# Worked trials on a nanobody against a TonB family protein

The target is a TonB family protein from Sphingomonas, shown here as a sequence that may be only one domain of it.

Target sequence: MNPSIPSEVRKRGISGTAYLVCRVQRNKHLRNCSVLKETPAGSGFGAAALAASPKFRIYPPEVDGKPSDLAWVIVPIEYHFQE

Starting nanobody, the first incumbent: QVQLVESGGGSVQAGGSLRLSCAASGNTGNIVMWGWFRQAPGKEREGVAALLSIVDQTYYADSVKGRFTVSLDNAKNTVYLQMNSLKPEDTALYYCAAQVRRGGYIPLSWSAFDYWGQGTQVTVSA

In silico complex, binder last:
């Protein structure tokens, strides 16, 4: 089973992008993620990206000139149909 | 490389309006966030408004919420700042800034802007 891609999207062969907004922790894990946008709208890429987000690792950006594990980032997740 | 040119600054009485423009040229397809900043004499530069163009989201400093509106004309690669109900405290040099995408994520920080214009002066008299 591949839970990172919605089953209907796999069946229809659709490519697209999900945009998450998350807080980045010092250990590079994400928390407080939510879906800002998905393309195509209604594709389910947002829900798939959100479900996969515990596996993502991002180096924390600086906030006010200091490293912070509470920094917010936008994470674009691209889904490409192969075939 | 992106070049930014601001225009539309000037003098206005308190309560008046101005619209700033910022035209971008160069490799503009990679711009993911537009920002407006200002710096008053003797003060640090501060973020005023930002537009995250990829997801059509806007952010404002508390001091300008409800008075200022940022918008983007993608066809012209031009961002605008509509400034209404201007106060003498809004007097400052206003800068346009752009963040380009260089990685797999987009930092949401006033410190993440890569390119800057030269600024346009806004003066609000009592």
């Amino acid at each position: 089973m591949n839970p990172s891609i919605p089953s209907e999207v796999r069946k229809r062969g659709i490519s697209g992008t999900a945009y998450l907004v998350c807080r980045v922790q010092r250990n590079k894990h994400l928390r407080n993620c939510s879906v800002l946008k998905e393309t195509p709208a209604g594709s389910g890429f947002g829900a798939a990206a959100l479900a996969a987000s515990p596996k993502f690792r991002i180096y924390p950006p600086e906030v006010d000139g200091k490293p912070s594990d509470l920094a917010w980032v936008i994470v674009p997740i691209e889904y490409h149909f192969q075939e | 490389q992106v070049q930014l040119v601001e225009s539309g600054g000037g003098s206005v009485q308190a309560g008046g309006s101005l619209r700033l423009s910022c035209a971008a040229s160069g490799n503009t397809g990679n711009i993911v966030m537009w920002g407006w900043f200002r710096q008053a004499p003797g003060k640090e530069r501060e973020g005023v408004a930002a537009l995250l163009s990829i997801v059509d989201q806007t952010y404002y400093a508390d001091s300008v919420k409800g008075r200022f509106t940022v918008s983007l004309d993608n066809a012209k690669n031009t961002v605008y700042l509509q400034m209404n109900s201007l106060k003498p405290e809004d007097t400052a040099l206003y800068y346009c800034a752009a963040q380009v995408r260089r990685g797999g994520y987009i930092p949401l920080s006033w410190s993440a802007f890569d390119y800057w214009g030269q600024g346009t002066q806004v003066t609000v008299s009592a």

Every structure and outcome below is computed by a structure prediction model; none has been checked by experiment. Residues are numbered sequentially along each chain.

## Trial 1: V55G and Y105D

Problem: In the binder's CDR2, Val55 packs against target Tyr19, Leu36 and Lys37. In CDR3, Tyr105 packs on target Ile58 and Val73, and its side chain hydrogen-bonds to the backbone of Tyr59. After V55G and Y105D, does predicted binding go down?

Solution: Yes, it is predicted to go down, and by a lot. The incumbent stays. The model no longer settles on a reliable placement for either new residue. A likely reason is lost nonpolar surface: glycine has no side chain to pack, and aspartate is small and charged where an aromatic ring sat. The two effects cannot be separated.

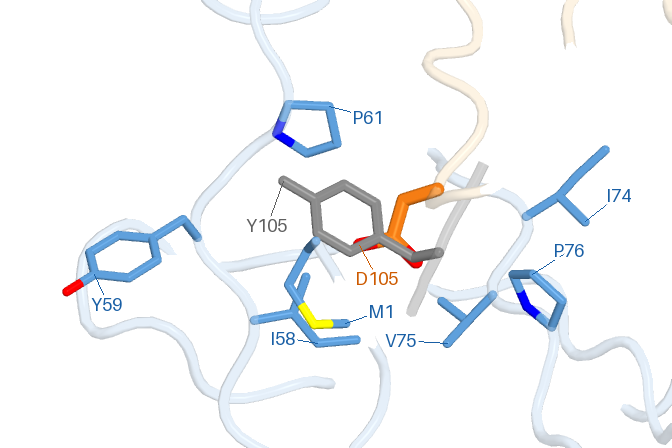
Close-up of Y105D, with the old side chain in gray, the new one in orange and target residues, including Ile58, Tyr59, Pro61 and Ile74, in blue. The close-ups each come from a single predicted structure, whose polar contacts are dashed; the description keeps to bonds found in a majority of the models.

## Trial 2: P107T and S111G

Problem: Both residues are in CDR3. Pro107 packs on target Pro61, while Ser111 only grazes target Asp64. What would you expect if P107T and S111G were applied together?

Solution: Expect stronger binding, according to the prediction. Both changes are carried forward. Thr107 still packs on Pro61, and Gly111 now forms a backbone-to-backbone hydrogen bond with Asp64. Nearby, Ser109 gains packing on Val63, while Val55 loses its contact with Lys37. Glycine's small size and flexibility may let the loop approach Asp64, though the pair was tried only together.

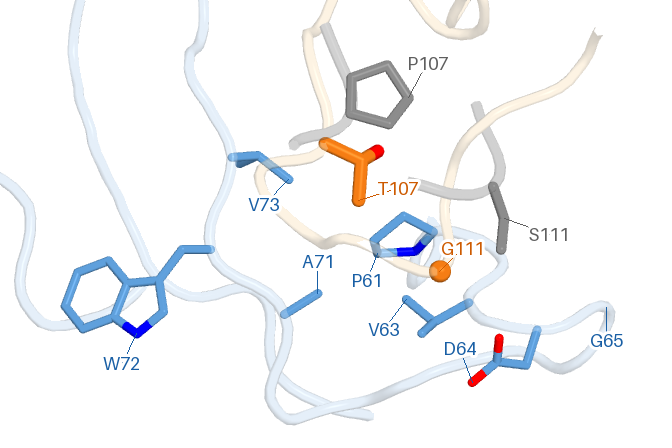
Close-up of P107T and S111G beside target residues including Pro61, Val63 and Asp64.

## Trial 3: G104L and Y105M

Problem: Gly104, in CDR3, makes only slight contact with target Pro76. Its neighbor Tyr105 now packs on target Ile58, Pro61, Val73 and Val75, and keeps its hydrogen bond to the backbone of Tyr59. Does G104L with Y105M render the binder less effective?

Solution: Yes, much less effective in the prediction, so the incumbent stays. Leu104 adds only light touches to Ile74, Val75 and Pro76. Met105 keeps Ile58, Pro61 and Val73 but loses Val75 and the hydrogen bond, which a methionine side chain cannot replace. That loss may contribute, as may the added bulk at 104.

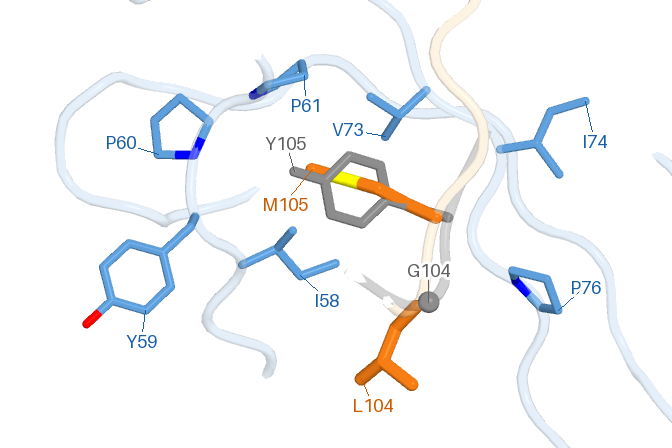
Close-up of G104L and Y105M beside target residues including Ile58, Tyr59, Pro61 and Val73.

## Trial 4: Y105E and G111A

Problem: Tyr105 has the packing and hydrogen bond just described, and Gly111 pairs backbone to backbone with target Asp64. Assuming the Y105E, G111A variant were built, would it beat the incumbent?

Solution: Probably not; it is predicted to fall far short, and the incumbent stays. Neither new residue has a dependable modelled position, so there are no contacts to interpret. Alanine is only slightly larger than glycine, but even that may disturb a close backbone approach. The share owed to Glu105 remains open.

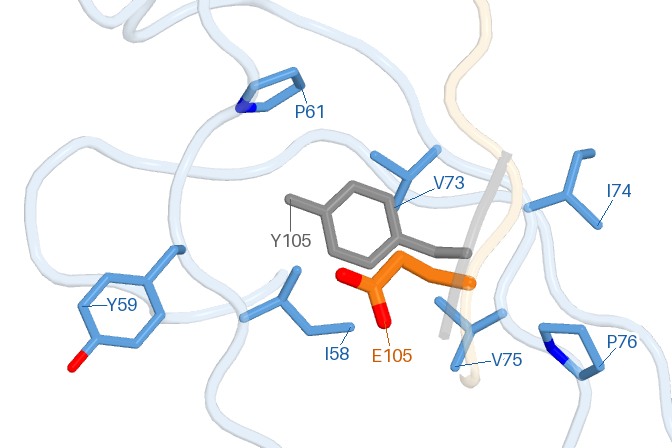
Close-up of Y105E beside target residues including Ile58, Tyr59, Pro61 and Val73.

## Trial 5: Y105F and I106L

Problem: Tyr105 packs on four target residues and hydrogen-bonds to the backbone of Tyr59. Next to it in CDR3, Ile106 pairs backbone to backbone with target Ile74 and packs on it. What is the expected binding outcome of Y105F with I106L?

Solution: Probably unchanged binding, by the model's estimate; the incumbent stays. Phe105 keeps all four packing partners but loses the hydrogen bond along with the hydroxyl. Leu106 keeps both contacts with Ile74. Elsewhere, Val55 gains Ile74 and Gln57 gains Leu36, while Ile54 loses Tyr19 and Leu108 loses Val73 and Ile74. The level result probably reflects how similar the new side chains are in size and greasiness.

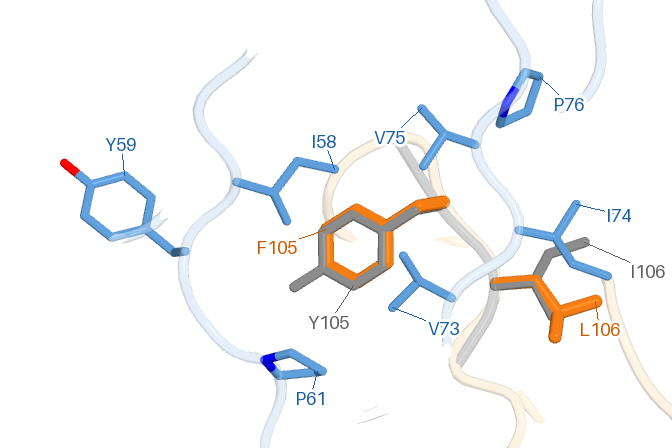
Close-up of Y105F and I106L beside target residues including Ile58, Pro61, Val73 and Ile74.

## Trial 6: R102H and Y105W

Problem: Arg102, in CDR3, lightly touches target Glu62. Tyr105 keeps its packing and its hydrogen bond. What is the net effect on binding when the incumbent is altered to R102H, Y105W?

Solution: A net loss in predicted binding, plain but not drastic; the incumbent stays. His102 has no lasting contact with the target. Trp105 holds Ile58 and Val73 but gives up Pro61, Val75 and the hydrogen bond. Gln57 gains packing on Leu36. Tryptophan is aromatic too, so its larger size may be what suits this spot poorly.

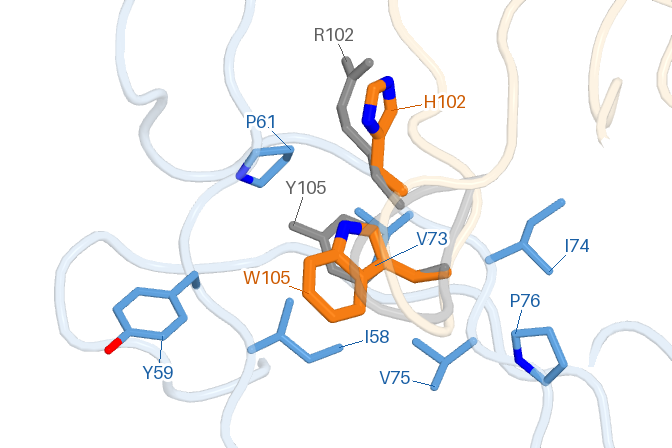
Close-up of R102H and Y105W beside target residues including Ile58, Tyr59, Pro61 and Val75.

## Trial 7: Y105K and T107Y

Problem: Tyr105 serves as before, and Thr107 packs on target Pro61. After Y105K and T107Y, does predicted binding go down?

Solution: Yes, sharply in the prediction, and the incumbent stays. The model cannot place either residue with assurance. Lysine puts a positive charge where the tyrosine met mostly nonpolar target residues, and Tyr107 is far bulkier than threonine. Either could be responsible.

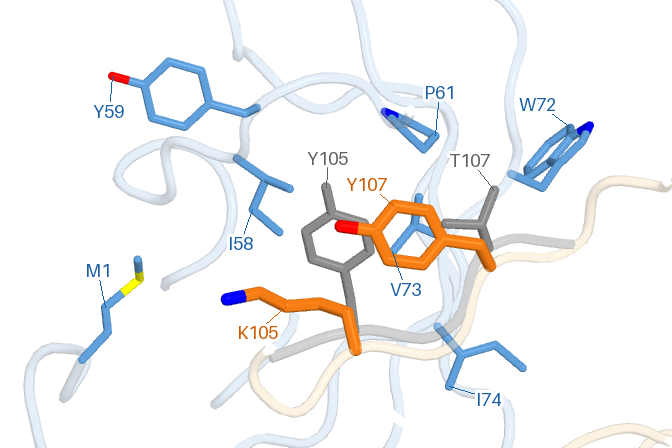
Close-up of Y105K and T107Y beside target residues including Ile58, Pro61, Trp72 and Val73.

## Trial 8: G104E and I106F

Problem: Gly104 grazes target Pro76, and Ile106 both packs on and pairs with the backbone of target Ile74. What would you expect if G104E and I106F were applied?

Solution: Expect much weaker binding, on the model's estimate; the incumbent stays. The contacts hardly explain it. Phe106 keeps both interactions with Ile74, and Glu104 lightly touches Val75 and Pro76. Val55 gains Lys37, while Leu108 loses Val73. Bulk in place of glycine at 104 is one possible cause.

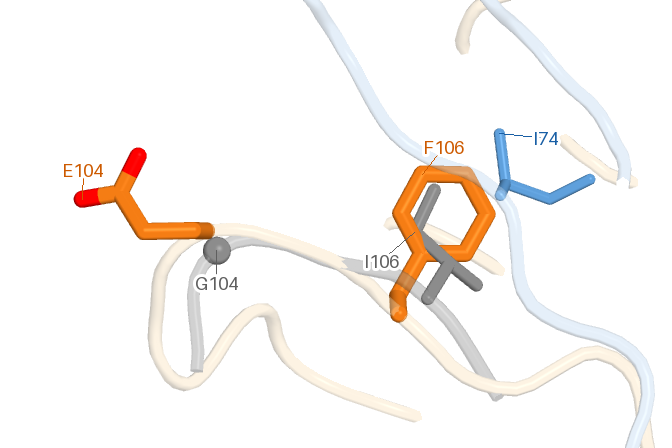
Close-up of G104E and I106F beside target Ile74.

## Trial 9: Q57R and G103N

Problem: Gln57, in CDR2, and Gly103, in CDR3, have no lasting contact with the target. Does Q57R with G103N render the binder less effective?

Solution: No, more effective in the prediction. Both changes are carried forward. The visible gains are small: Arg57 brushes target Leu36 and Asn103 brushes target Tyr59. Longer side chains may simply reach surface that the old ones missed, but such light contacts do not fully account for the improvement.

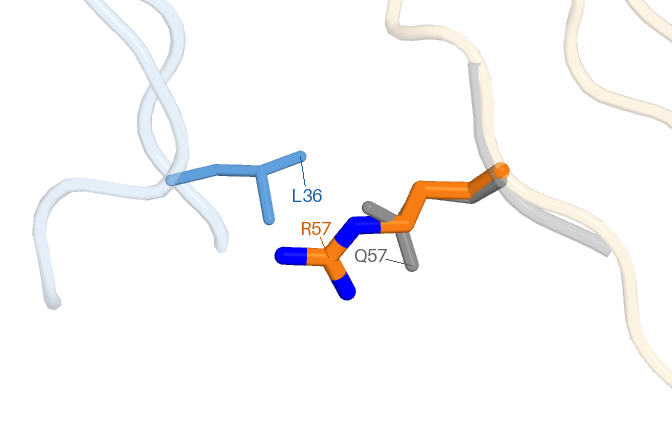
Close-up of Q57R beside target Leu36.

## Trial 10: I54V and Y105E

Problem: Ile54, in CDR2, packs on target Tyr19. Tyr105 still packs on Ile58, Pro61, Val73 and Val75 and hydrogen-bonds to the backbone of Tyr59. Assuming the I54V, Y105E variant were built, would it beat the incumbent?

Solution: Most likely not; it is predicted to fall far behind, and the incumbent stays. Val54 keeps Tyr19. Glu105 keeps Ile58 and Val73 but loses Pro61, Val75 and the hydrogen bond. Arg57 gains packing on Leu36 and a side-chain hydrogen bond to its backbone, while Leu108 loses Val73. The lost contacts at 105 may matter, but the pairing leaves this uncertain.

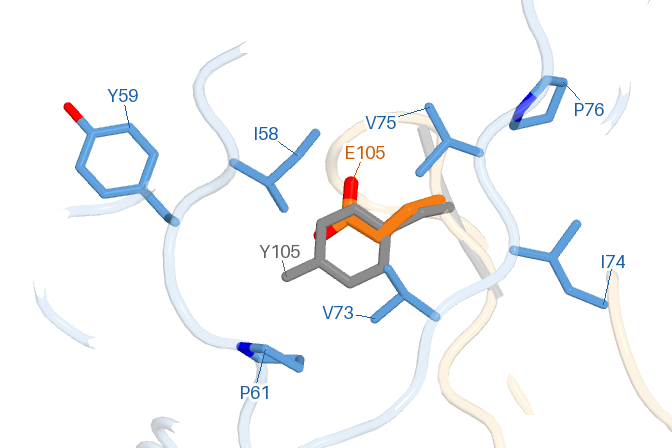
Close-up of Y105E beside target residues including Ile58, Tyr59, Pro61 and Val73.

## Trial 11: V55Y and G111V

Problem: Val55 packs on target Tyr19, Leu36 and Ile74, and Gly111 pairs with the backbone of target Asp64. What is the expected binding outcome of V55Y with G111V?

Solution: Probably greatly diminished binding, as modelled; the incumbent stays. Neither residue is placed reliably. Both replacements are larger than what they replace, so crowding is a reasonable suspicion at either site.

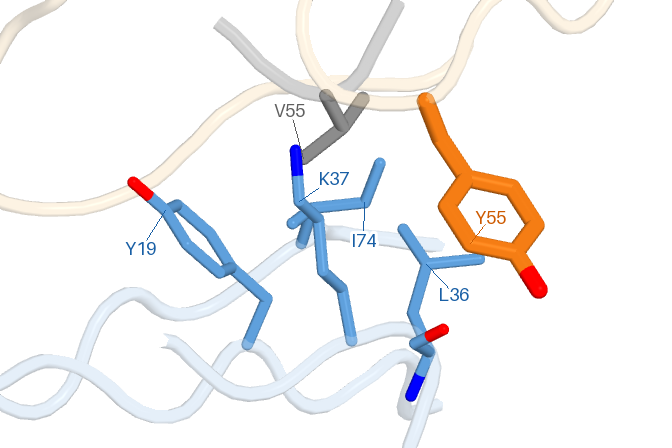
Close-up of V55Y beside target Tyr19, Leu36, Lys37 and Ile74.

## Trial 12: Y105F and G111S

Problem: Tyr105 and Gly111 have the contacts already described. What is the net effect on binding when the incumbent is altered to Y105F, G111S?

Solution: A large net loss in predicted binding; the incumbent stays. Phe105 loses Val75 and the hydrogen bond. Ser111 reaches Asp64 through a hydrogen bond, but the backbone-to-backbone pairing is gone, and Ser109 loses Val63. Arg57 gains a hydrogen bond to the backbone of Leu36. Since Y105F came out level alongside I106L, the lost pairing at 111 is the likelier cause, though not an isolated one.

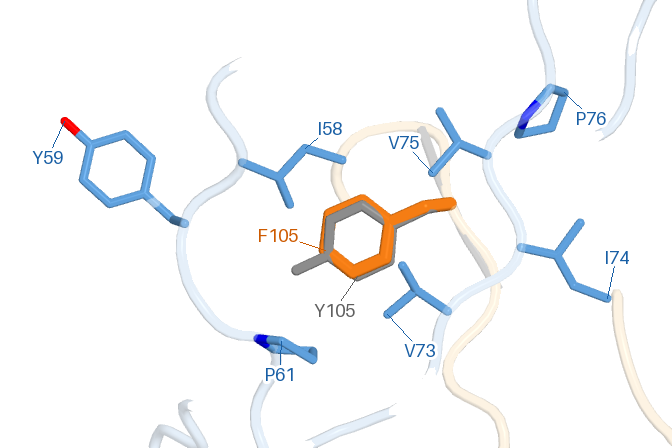
Close-up of Y105F beside target residues including Ile58, Tyr59, Pro61 and Val75.

## Trial 13: Y105R and L108K

Problem: Tyr105 is as before. Leu108, in CDR3, pairs backbone to backbone with target Trp72 and packs on Trp72, Val73 and Ile74. After Y105R and L108K, does predicted binding go down?

Solution: Yes, it falls steeply in the prediction, and the incumbent stays. Neither residue has a trustworthy modelled position. Two positive charges replace side chains that packed on largely nonpolar surface, a likely but unseparated cause.

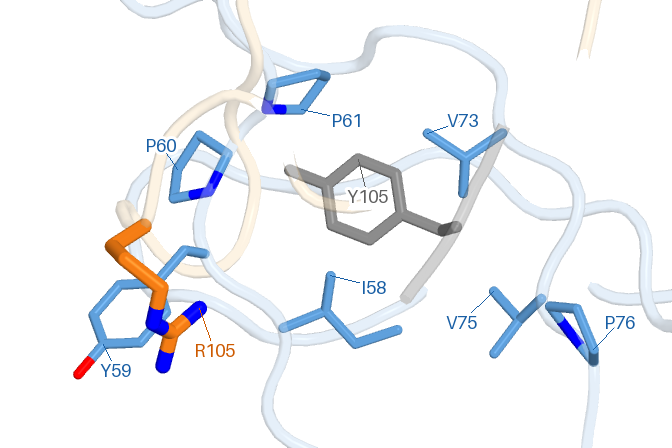
Close-up of Y105R, laid onto the earlier design's pose, beside target residues including Ile58, Tyr59, Pro61 and Val73.

## Trial 14: I54Y and Y105M

Problem: Ile54 packs on target Tyr19, and Tyr105 is unchanged. What would you expect if I54Y and Y105M were applied?

Solution: Expect roughly unchanged binding, by prediction; the incumbent stays. Tyr54 loses the packing on Tyr19, but its backbone hydrogen-bonds to Lys37. Met105 keeps Ile58, Pro61 and Val73 and loses Val75 and the hydrogen bond. Methionine's nonpolar bulk may preserve enough packing here, or the new bond at 54 may offset a loss.

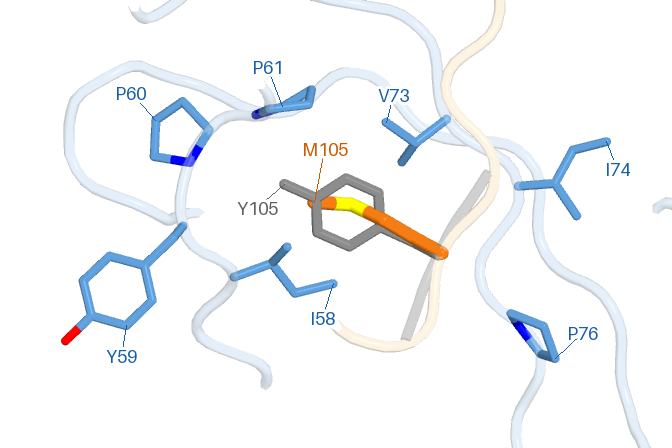
Close-up of Y105M beside target residues including Ile58, Tyr59, Pro61 and Val73.

## Trial 15: Y105W and T107V

Problem: Tyr105 has its usual contacts, and Thr107 packs on target Pro61. Does Y105W with T107V render the binder less effective?

Solution: Yes, less effective in the prediction, by a plain margin; the incumbent stays. Val107 keeps Pro61. Trp105 again holds only Ile58 and Val73, without the hydrogen bond. This matches the earlier tryptophan result, so excess size at 105 remains a plausible reason.

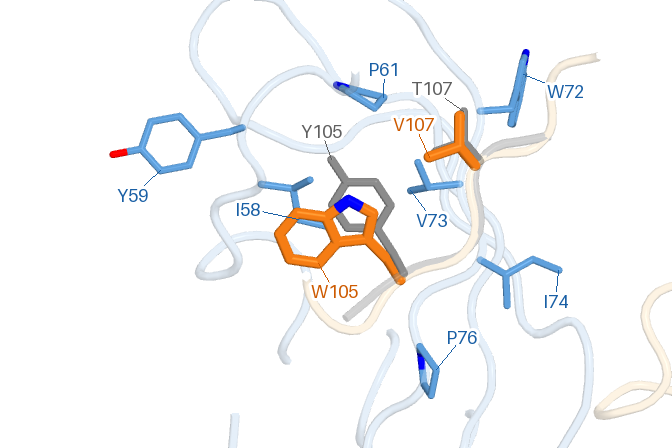
Close-up of Y105W and T107V beside target residues including Ile58, Tyr59, Pro61 and Val73.

## Trial 16: L52A and Y105E

Problem: Leu52, in CDR2, barely reaches target Ile74, and Tyr105 has its full set of contacts. Assuming the L52A, Y105E variant were built, would it beat the incumbent?

Solution: Most likely, yes, according to the prediction. Both changes are carried forward. Ala52 touches nothing lasting, Glu105 keeps only Ile58, and Leu108 loses Val73. In return, Asp56 forms a salt bridge with target Lys37, the backbone of Ile54 hydrogen-bonds to Lys37, and Arg57 packs on Leu36. The new pairing of opposite charges may outweigh the losses. Glu105 fell far short with other partners, so its success here seems to depend on context.

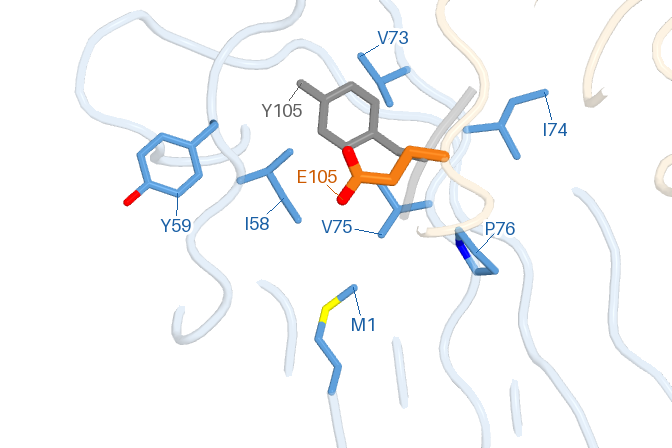
Close-up of Y105E beside target residues including Met1, Ile58, Tyr59 and Val73.

## The final design

The last incumbent is the overall best, predicted to be far better than the start. It carries L52A, Q57R, G103N, Y105E, P107T and S111G.

Final nanobody: QVQLVESGGGSVQAGGSLRLSCAASGNTGNIVMWGWFRQAPGKEREGVAALASIVDRTYYADSVKGRFTVSLDNAKNTVYLQMNSLKPEDTALYYCAAQVRRNGEITLSWGAFDYWGQGTQVTVSA

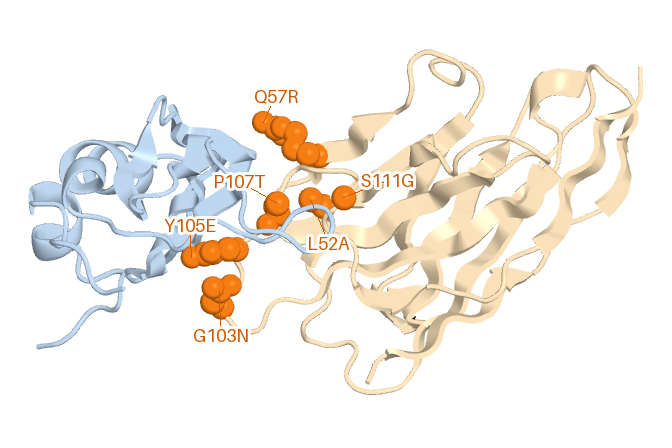
The whole final complex, with the target in pale blue, the binder in pale orange and the side chains that differ from the start as orange spheres.

## What this target wants from a binder

The predictions favor a CDR3 that pairs by backbone with target Trp72, Ile74 and Asp64, through positions 108, 106 and 111. Keep nonpolar side chains at 106 and 108. Keep glycine at 111: alanine, valine and serine all accompanied large losses, though always with a second change.

In CDR2, a mid-sized nonpolar residue at 55 suits Tyr19, Leu36 and Ile74; glycine and tyrosine both came with large losses. Asp56 can meet Lys37 with opposite charge, and Arg57 can cover Leu36. Position 52 tolerates alanine in the final design.

At 107, a small threonine serves well against Pro61, while tyrosine is a risk. At 104, glycine looks safest, since leucine and glutamate both appeared in much weaker variants.

Position 105 depends on its surroundings. Tyrosine works, and phenylalanine or methionine can hold level with some partners. Tryptophan was worse both times, and aspartate, lysine and arginine came with large losses. Glutamate is favored only alongside L52A, so it is best treated as a paired choice, not a general rule.